User: The target is a bacterial J domain-containing protein: MKMNRYQEITAARKLLEIPETATMASIKSSYKRLLTKWHPDKCGEDREKCNEMTRKIVSAYQTILEYCRQYQYSFSEEAVKRHLSPEQWWLEHFGDDPLWGNDMKRK
The starting nanobody, numbered sequentially, is: QVQLVESGGGSVQPGESLRLSCQASGRNFILPNLAWYRQAPGKQRELVARINALDIPIYGDSAWGRFTISRDNTRNTVYLQMTSLNVEDTAVYYCNGRATSWDDLDTFYDYWGRGTQVTVSS

This is the structural model for those sequences.
Amino acid sequence: MKMNRYQEITAARKLLEIPETATMASIKSSYKRLLTKWHPDKCGEDREKCNEMTRKIVSAYQTILEYCRQYQYSFSEEAVKRHLSPEQWWLEHFGDDPLWGNDMKRK
Amino acid sequence: QVQLVESGGGSVQPGESLRLSCQASGRNFILPNLAWYRQAPGKQRELVARINALDIPIYGDSAWGRFTISRDNTRNTVYLQMTSLNVEDTAVYYCNGRATSWDDLDTFYDYWGRGTQVTVSS
């Protein structure tokens, strides 16, 4: 049952037009945009093709959500710091450097 | 809201076949994946088969090689063809689907039918 799970997730990601790294917000945004595009009442294709696409889009989204739900998040200091803003990142790594930052964060 | 209604259950002898059907109905829903589960008395509900939007099935261990899941999207119906039935297949069979609505695309709800009894006895 687990043959090539990478291919399953990658197919879902590509169908949703999501890059290899993405936030949940961008994933939801792409999902809603695509469902609006393929809505059976609005799309330029025949109704059955639009229905097929909406089912595929929803199935792909569920695949991505399942991957995300089962993901083991790290709450270590190092992992959390990787999500700092560019300014916060600079302060954490260069704040003690006289050339690039202030001395408030030495050590 | 989605309603799932199973039919096709009954009593059969070991070695016989049955075909279960589940009709989905409702307004403004998208139902990409459909599944059959079963529950025998005193046991936990277990997956029998699932079928995704590409008509690719996944079977539970108890069903592999004997059961076939299929769907007809024009009729919003999912089927379970069961062959080579034995007494261990006696259970209530439930149709399941996880759906979203055009009115609330952020939320998925699981829908379950009331179940249909399958009894295999000599």
């Amino acid at each position: 049952m687990k043959m090539n799970r990478y291919q399953e997730i990658t197919a879902a990601r590509k169908l949703l037009e999501i890059p290899e790294t993405a936030t949940m917000a961008s994933i939801k945004s792409s999902y809603k945009r695509l469902l609006t595009k393929w809505h059976p009442d609005k799309c330029g294709e025949d109704r059955e093709k639009c229905n097929e696409m909406t089912r595929k889009i929803v199935s792909a989204y569920q695949t991505i959500l399942e991957y995300c739900r089962q993901y083991q998040y790290s709450f270590s200091e190092e992992a959390v710091k990787r999500h700092l803003s560019p300014e916060q990142w600079w302060l954490e790594h260069f704040g003690d450097d006289p050339l690039w930052g202030n001395d408030m964060k030495r050590k | 809201q989605v309603q799932l209604v199973e039919s096709g259950g009954g009593s059969v002898q070991p070695g016989e076949s049955l075909r279960l059907s589940c009709q989905a109905s409702g307004r403004n829903f998208i139902l990409p994946n459909l599944a059959w589960y079963r529950q025998a008395p005193g046991k936990q509900r277990e997956l029998v088969a699932r079928i995704n939007a590409l008509d690719i099935p996944i079977y539970g261990d108890s069903a592999w090689g004997r059961f076939t899941i299929s769907r007809d999207n024009t009729r919003n119906t999912v089927y379970l063809q069961m062959t080579s039935l034995n007494v261990e297949d006696t259970a209530v069979y439930y149709c399941n689907g996880r759906a979203t609505s055009w009115d609330d695309l952020d939320t998925f709800y699981d829908y379950w039918g009331r179940g249909t009894q399958v009894t295999v006895s000599s």

Advisor: Every structure and effect here is a prediction, and none rests on a binding measurement.

User: What does I30N/L105N do to the binder?

Advisor: It gives a large predicted loss. In the parent, I30 in CDR1 rests against target R55 and V58, and L105 in CDR3 against target L35. The mutant cannot be placed reliably. Polar amides probably suit these greasy contacts poorly, though neither mutation can be blamed individually.

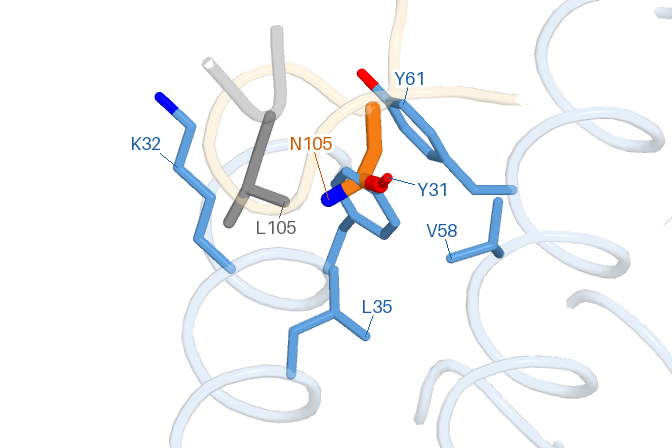
L105N overlaid on the parent's pose near target K32 and L35, with the old side chain gray, the new one orange and target residues blue. Here and below, any dashes link polar atoms that lie close in one sampled model; the discussion ignores those that don't recur across predictions.

User: What about W102Y in CDR3?

Advisor: Computed binding holds about level. The tryptophan lies against target L35, H39, P40 and T54, and the smaller tyrosine ring keeps all but L35. The parent stays.

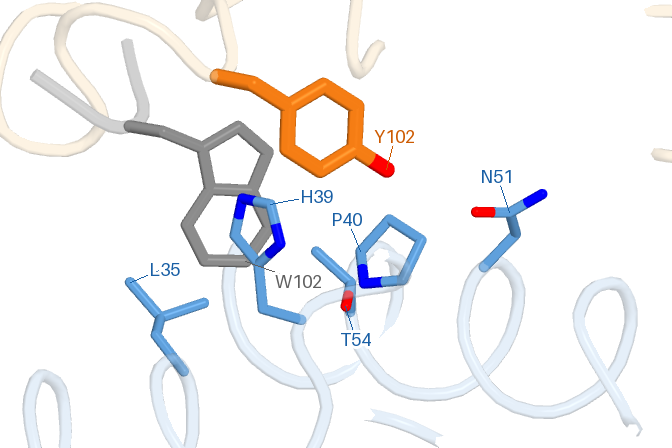
W102Y beside target L35, H39, P40 and T54.

User: And F108M, in the same loop?

Advisor: The calculation is indifferent, so F108 remains. Its ring touches target V58, Y61, Q62 and L65, whereas methionine reaches only Q62. The contacts do not explain why this costs so little.

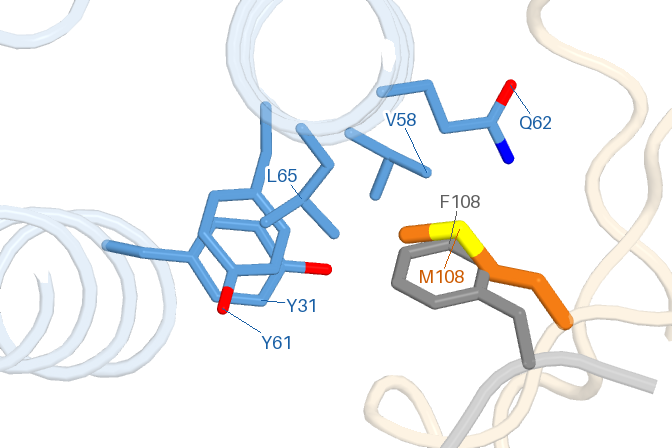
F108M with target V58, Y61, Q62 and L65.

User: How does T100Q/F108Y fare?

Advisor: There is no real predicted change, and neither is kept. Binder position 100 trades contact with target V58 for a hydrogen bond to Q62, while Y108 merely grazes Q62. New contacts with target N4 and N51 may offset the lost packing.

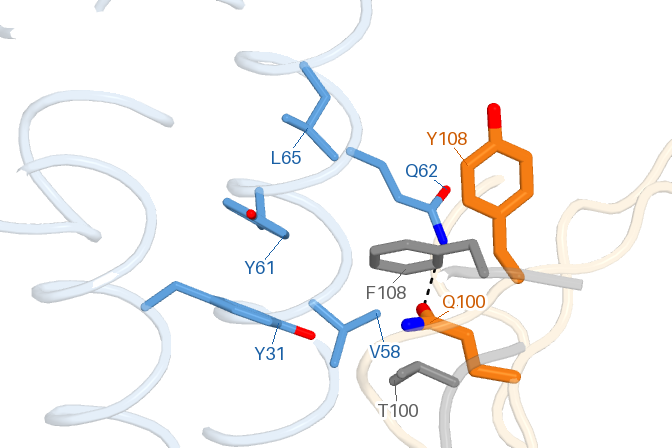
T100Q/F108Y near target V58, Y61 and Q62.

User: What happens with W102R?

Advisor: Computed binding is essentially unchanged. Arginine leaves the tryptophan's patch and hydrogen-bonds to target N51, perhaps a compensating exchange. W102 stays.

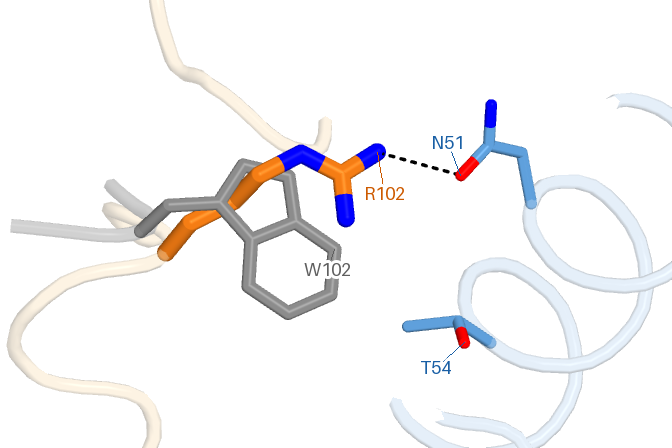
W102R near target N51 and T54, with the parent overlaid on the mutant's pose.

User: What does L54Y do in CDR2?

Advisor: It brings a predicted gain and becomes the parent. Both side chains lie against target K56, but a flat ring may cover the lysine's hydrocarbon stem better. Binder P32 also picks up target R55, although binder N33 loses its hydrogen bonds to S59 and Q62.

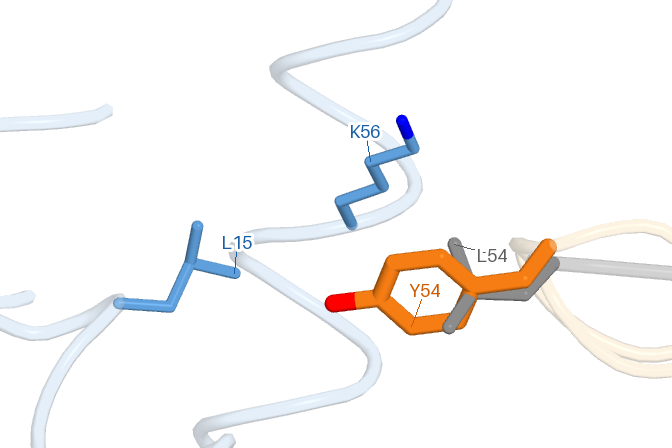
L54Y beside target L15 and K56.

User: And L105Y?

Advisor: The calculation has no preference, so L105 stays. Either residue touches target Y31 and L35 and makes a backbone hydrogen bond to Y31. Tyrosine adds target K32, but binder D106 swaps its salt bridge with K32 for a hydrogen bond to Y61, so the effects may cancel.

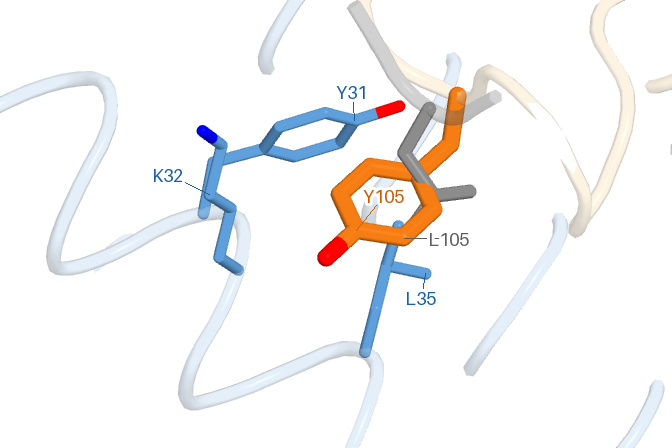
L105Y with target Y31, K32 and L35.

User: What comes of P32A in CDR1?

Advisor: Computed binding goes up, and A32 joins Y54 in the parent. Proline touches target R55, V58 and S59. Alanine touches V58, S59 and Q62 and forms a backbone hydrogen bond to S59, plausibly because it has the amide hydrogen that proline lacks. Binder N33 regains its bond to Q62, and binder R50 pairs with target E8.

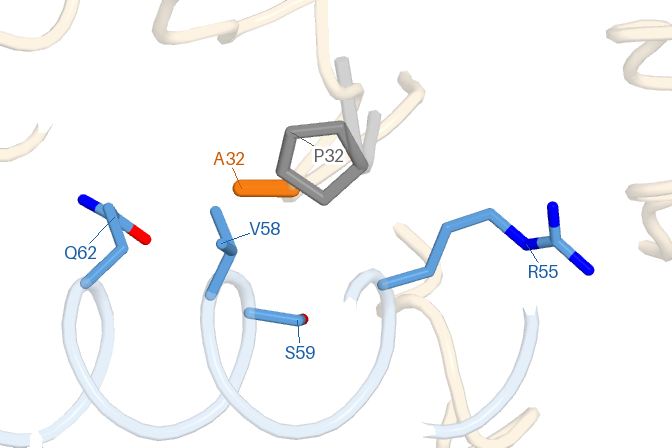
P32A against target R55, V58, S59 and Q62.

User: How about I30F/Y54M?

Advisor: The pair is disfavored by the calculation and dropped. Binder F30 keeps target T54 and V58 but loses R55. Binder Y54 by now covers target L15, K56, S59 and A60, and methionine gives up S59 while adding A11 and A12. Either mutation could be responsible.

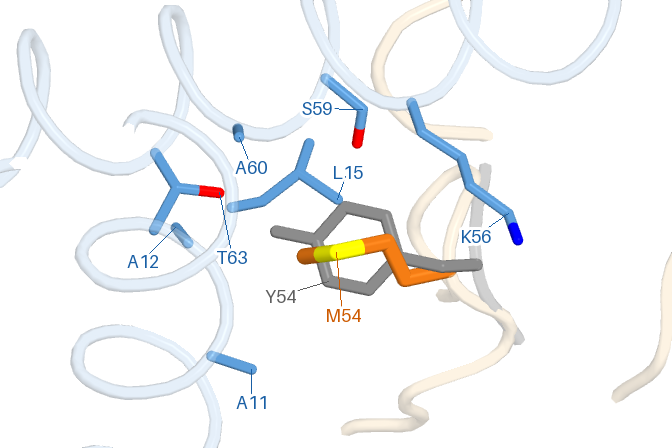
Y54M among target A11, A12, L15, K56 and A60.

User: What is the effect of R50A in CDR2?

Advisor: A predicted loss, so R50 stays. The arginine forms a salt bridge with target E8, despite lying near the like-charged R5, while alanine makes no lasting contact. The backbone hydrogen bonds from binder A32 and A53 to target S59 also vanish, suggesting that R50 helps seat the loops.

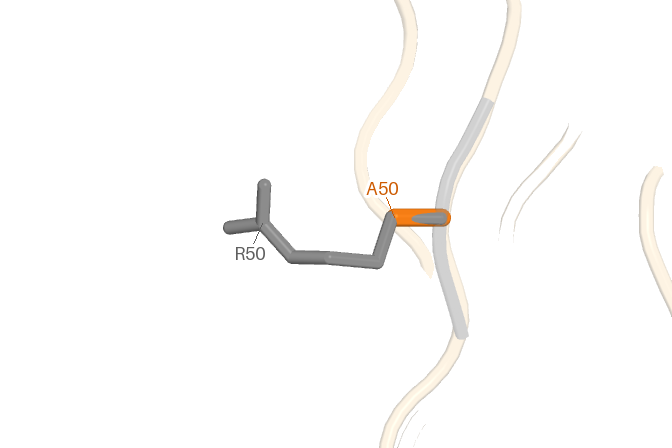
R50A, with the parent overlaid on the mutant's pose and no target residue near enough to draw.

User: And P57V/T100V?

Advisor: The calculation favors this mutant, which becomes the parent. In CDR2, P57 only brushes target M3, and V57 has no persistent partner. V100 keeps threonine's contact with target V58, replacing a hydroxyl with a methyl that may suit this nonpolar neighbor better. Binder I30 gains target L35, and R50 switches its salt bridge from E8 to E66. The credit cannot be divided between the mutations.

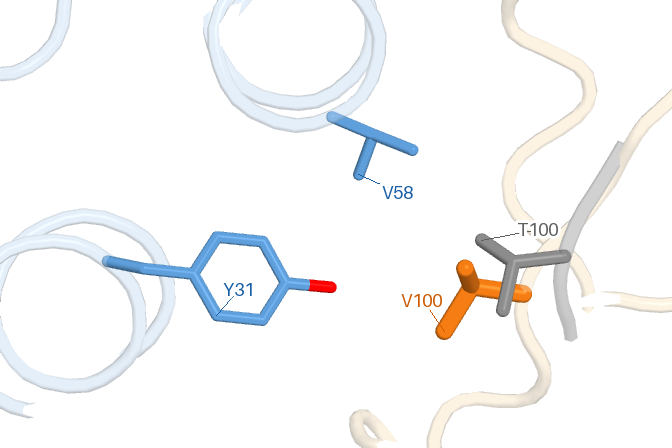
T100V near target Y31 and V58.

User: What does F108I do?

Advisor: Computed binding goes down sharply, and F108 is retained. Isoleucine keeps target Q62 but loses V58, Y61 and L65, and binder A32 loses its backbone bond to S59. Methionine sheds the same side-chain contacts harmlessly in the starting design, so isoleucine's rigid branching, or the changed parent, may be what matters.

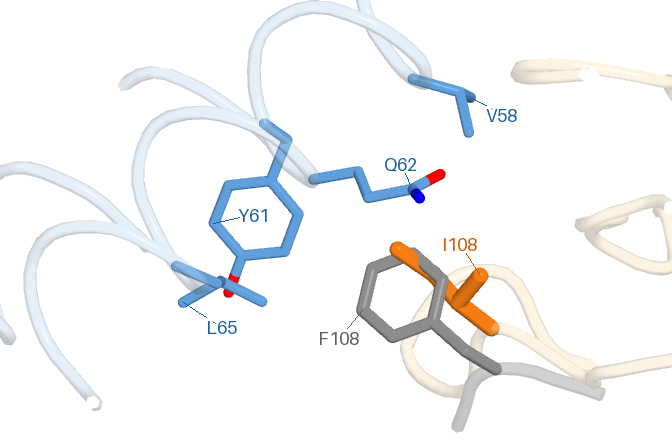
F108I facing target V58, Y61, Q62 and L65.

User: How does Y54W compare?

Advisor: It is a predicted loss and is set aside. Tryptophan keeps tyrosine's partners and adds target A12, yet binder A32 and N52 lose their respective hydrogen bond and contact with S59, and F108 loses target L65. The bulkier ring may nudge the binder out of place.

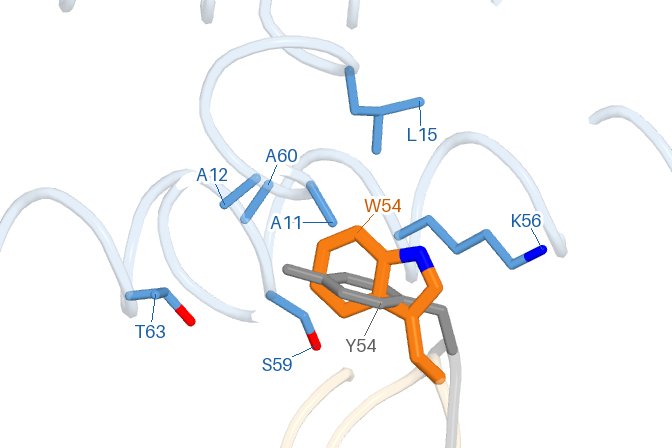
W54 of the Y54W mutant among target A12, L15, K56, S59 and A60.

User: What about A32T?

Advisor: The calculation strongly disfavors it, so A32 stays. Threonine hydrogen-bonds to target Q62 but loses R55 and the backbone bond to S59. Nearby, binder I30 comes away from target L35, T54 and V58. There seems to be little room for a branched side chain here.

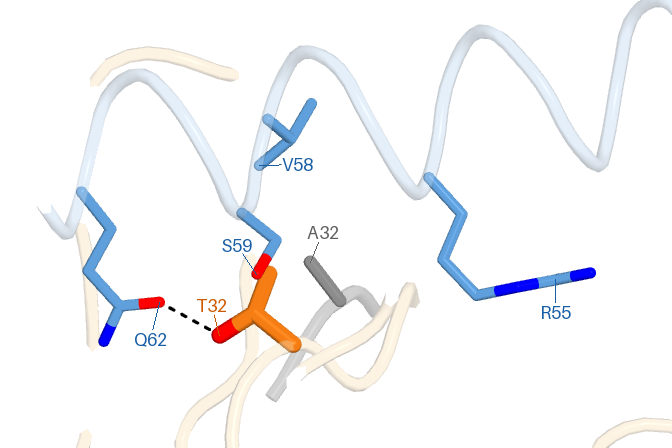
A32T beside target R55, V58, S59 and Q62.

User: And W102T?

Advisor: Computed binding goes down, and the parent stands. Threonine is probably too short for the patch of target L35, H39, P40 and T54, and unlike arginine it finds no other partner. Binder I30 also loses L35 and T54.

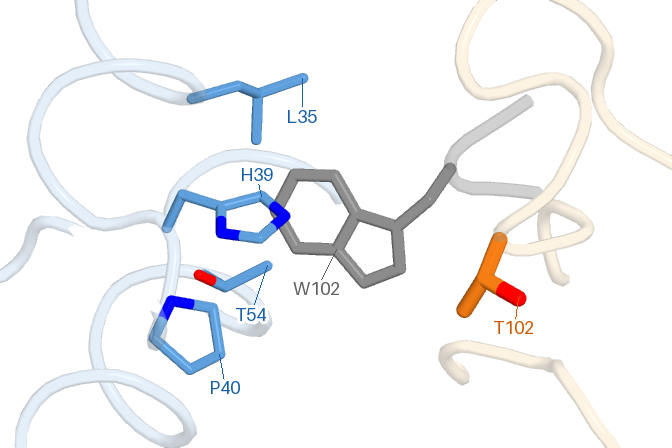
W102T with target L35, H39, P40 and T54.

User: What does W102Y do in this parent?

Advisor: Here it gives a predicted loss and is not kept. Tyrosine holds target H39 and P40 but misses L35 and T54, while binder I30 loses L35 and L105 loses its packing with Y31. A mutation that is neutral at the start can evidently carry a cost once neighboring contacts change.

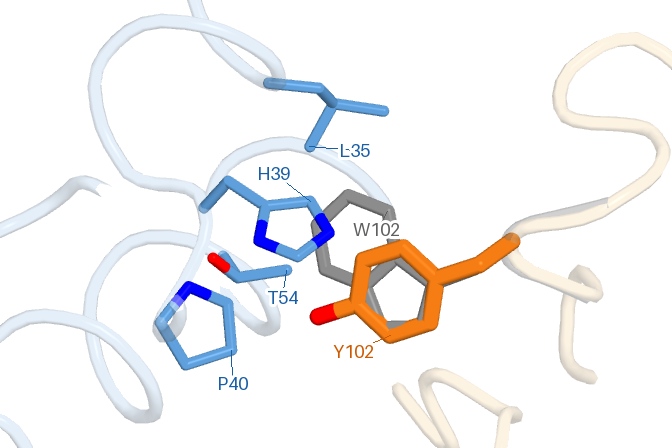
W102Y near target L35, H39, P40 and T54.

User: What happens with Y54V?

Advisor: The predicted loss is large, so Y54 stays. Valine touches only target K56, apparently too short to span L15, S59 and A60. Binder A32 and N52 also lose their hydrogen bond and contact, respectively, with S59.

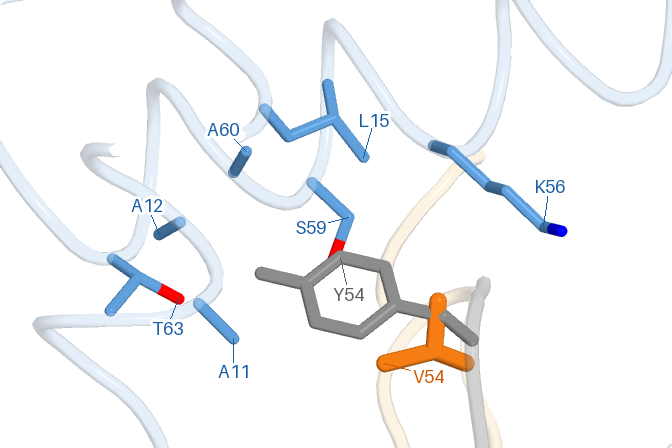
Y54V near target L15, K56, S59 and A60.

User: Which design is best overall?

Advisor: P32A/L54Y/P57V/T100V, a large predicted gain over the start, with an interface modelled at moderate confidence.

Its sequence is: QVQLVESGGGSVQPGESLRLSCQASGRNFILANLAWYRQAPGKQRELVARINAYDIVIYGDSAWGRFTISRDNTRNTVYLQMTSLNVEDTAVYYCNGRAVSWDDLDTFYDYWGRGTQVTVSS

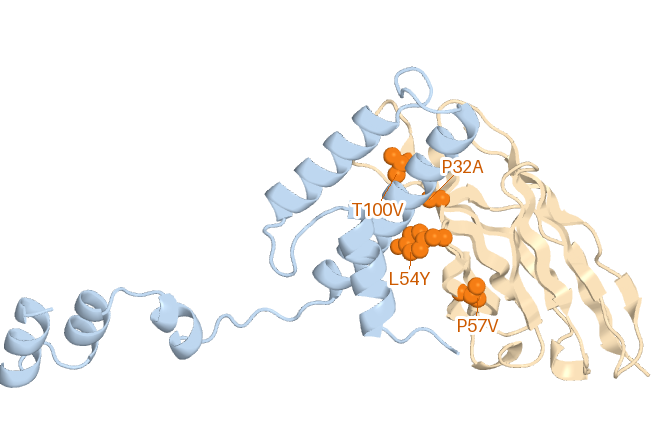
The final complex, with the target pale blue, the binder pale orange and the side chains changed from the start as orange spheres.

User: What does this target want from a binder?

Advisor: The predictions favor close packing along the target helix running from T54 to E66. At binder position 32 they favor small alanine, whose backbone can hydrogen-bond to target S59. At 54 they favor tyrosine, spanning target L15, K56, S59 and A60, and at 50 an arginine that can pair with a target glutamate.

In CDR3, the favored design has W102 over target L35, H39, P40 and T54, and F108 against V58, Y61, Q62 and L65. Nonpolar I30, V100 and L105 cover target V58 and L35, though V100 is supported only together with V57.

The calculations argue against threonine at binder position 32, valine or tryptophan at 54, alanine at 50, isoleucine at 108 and asparagines at both 30 and 105. Once the other gains are in place, they also disfavor shrinking W102 to tyrosine or threonine.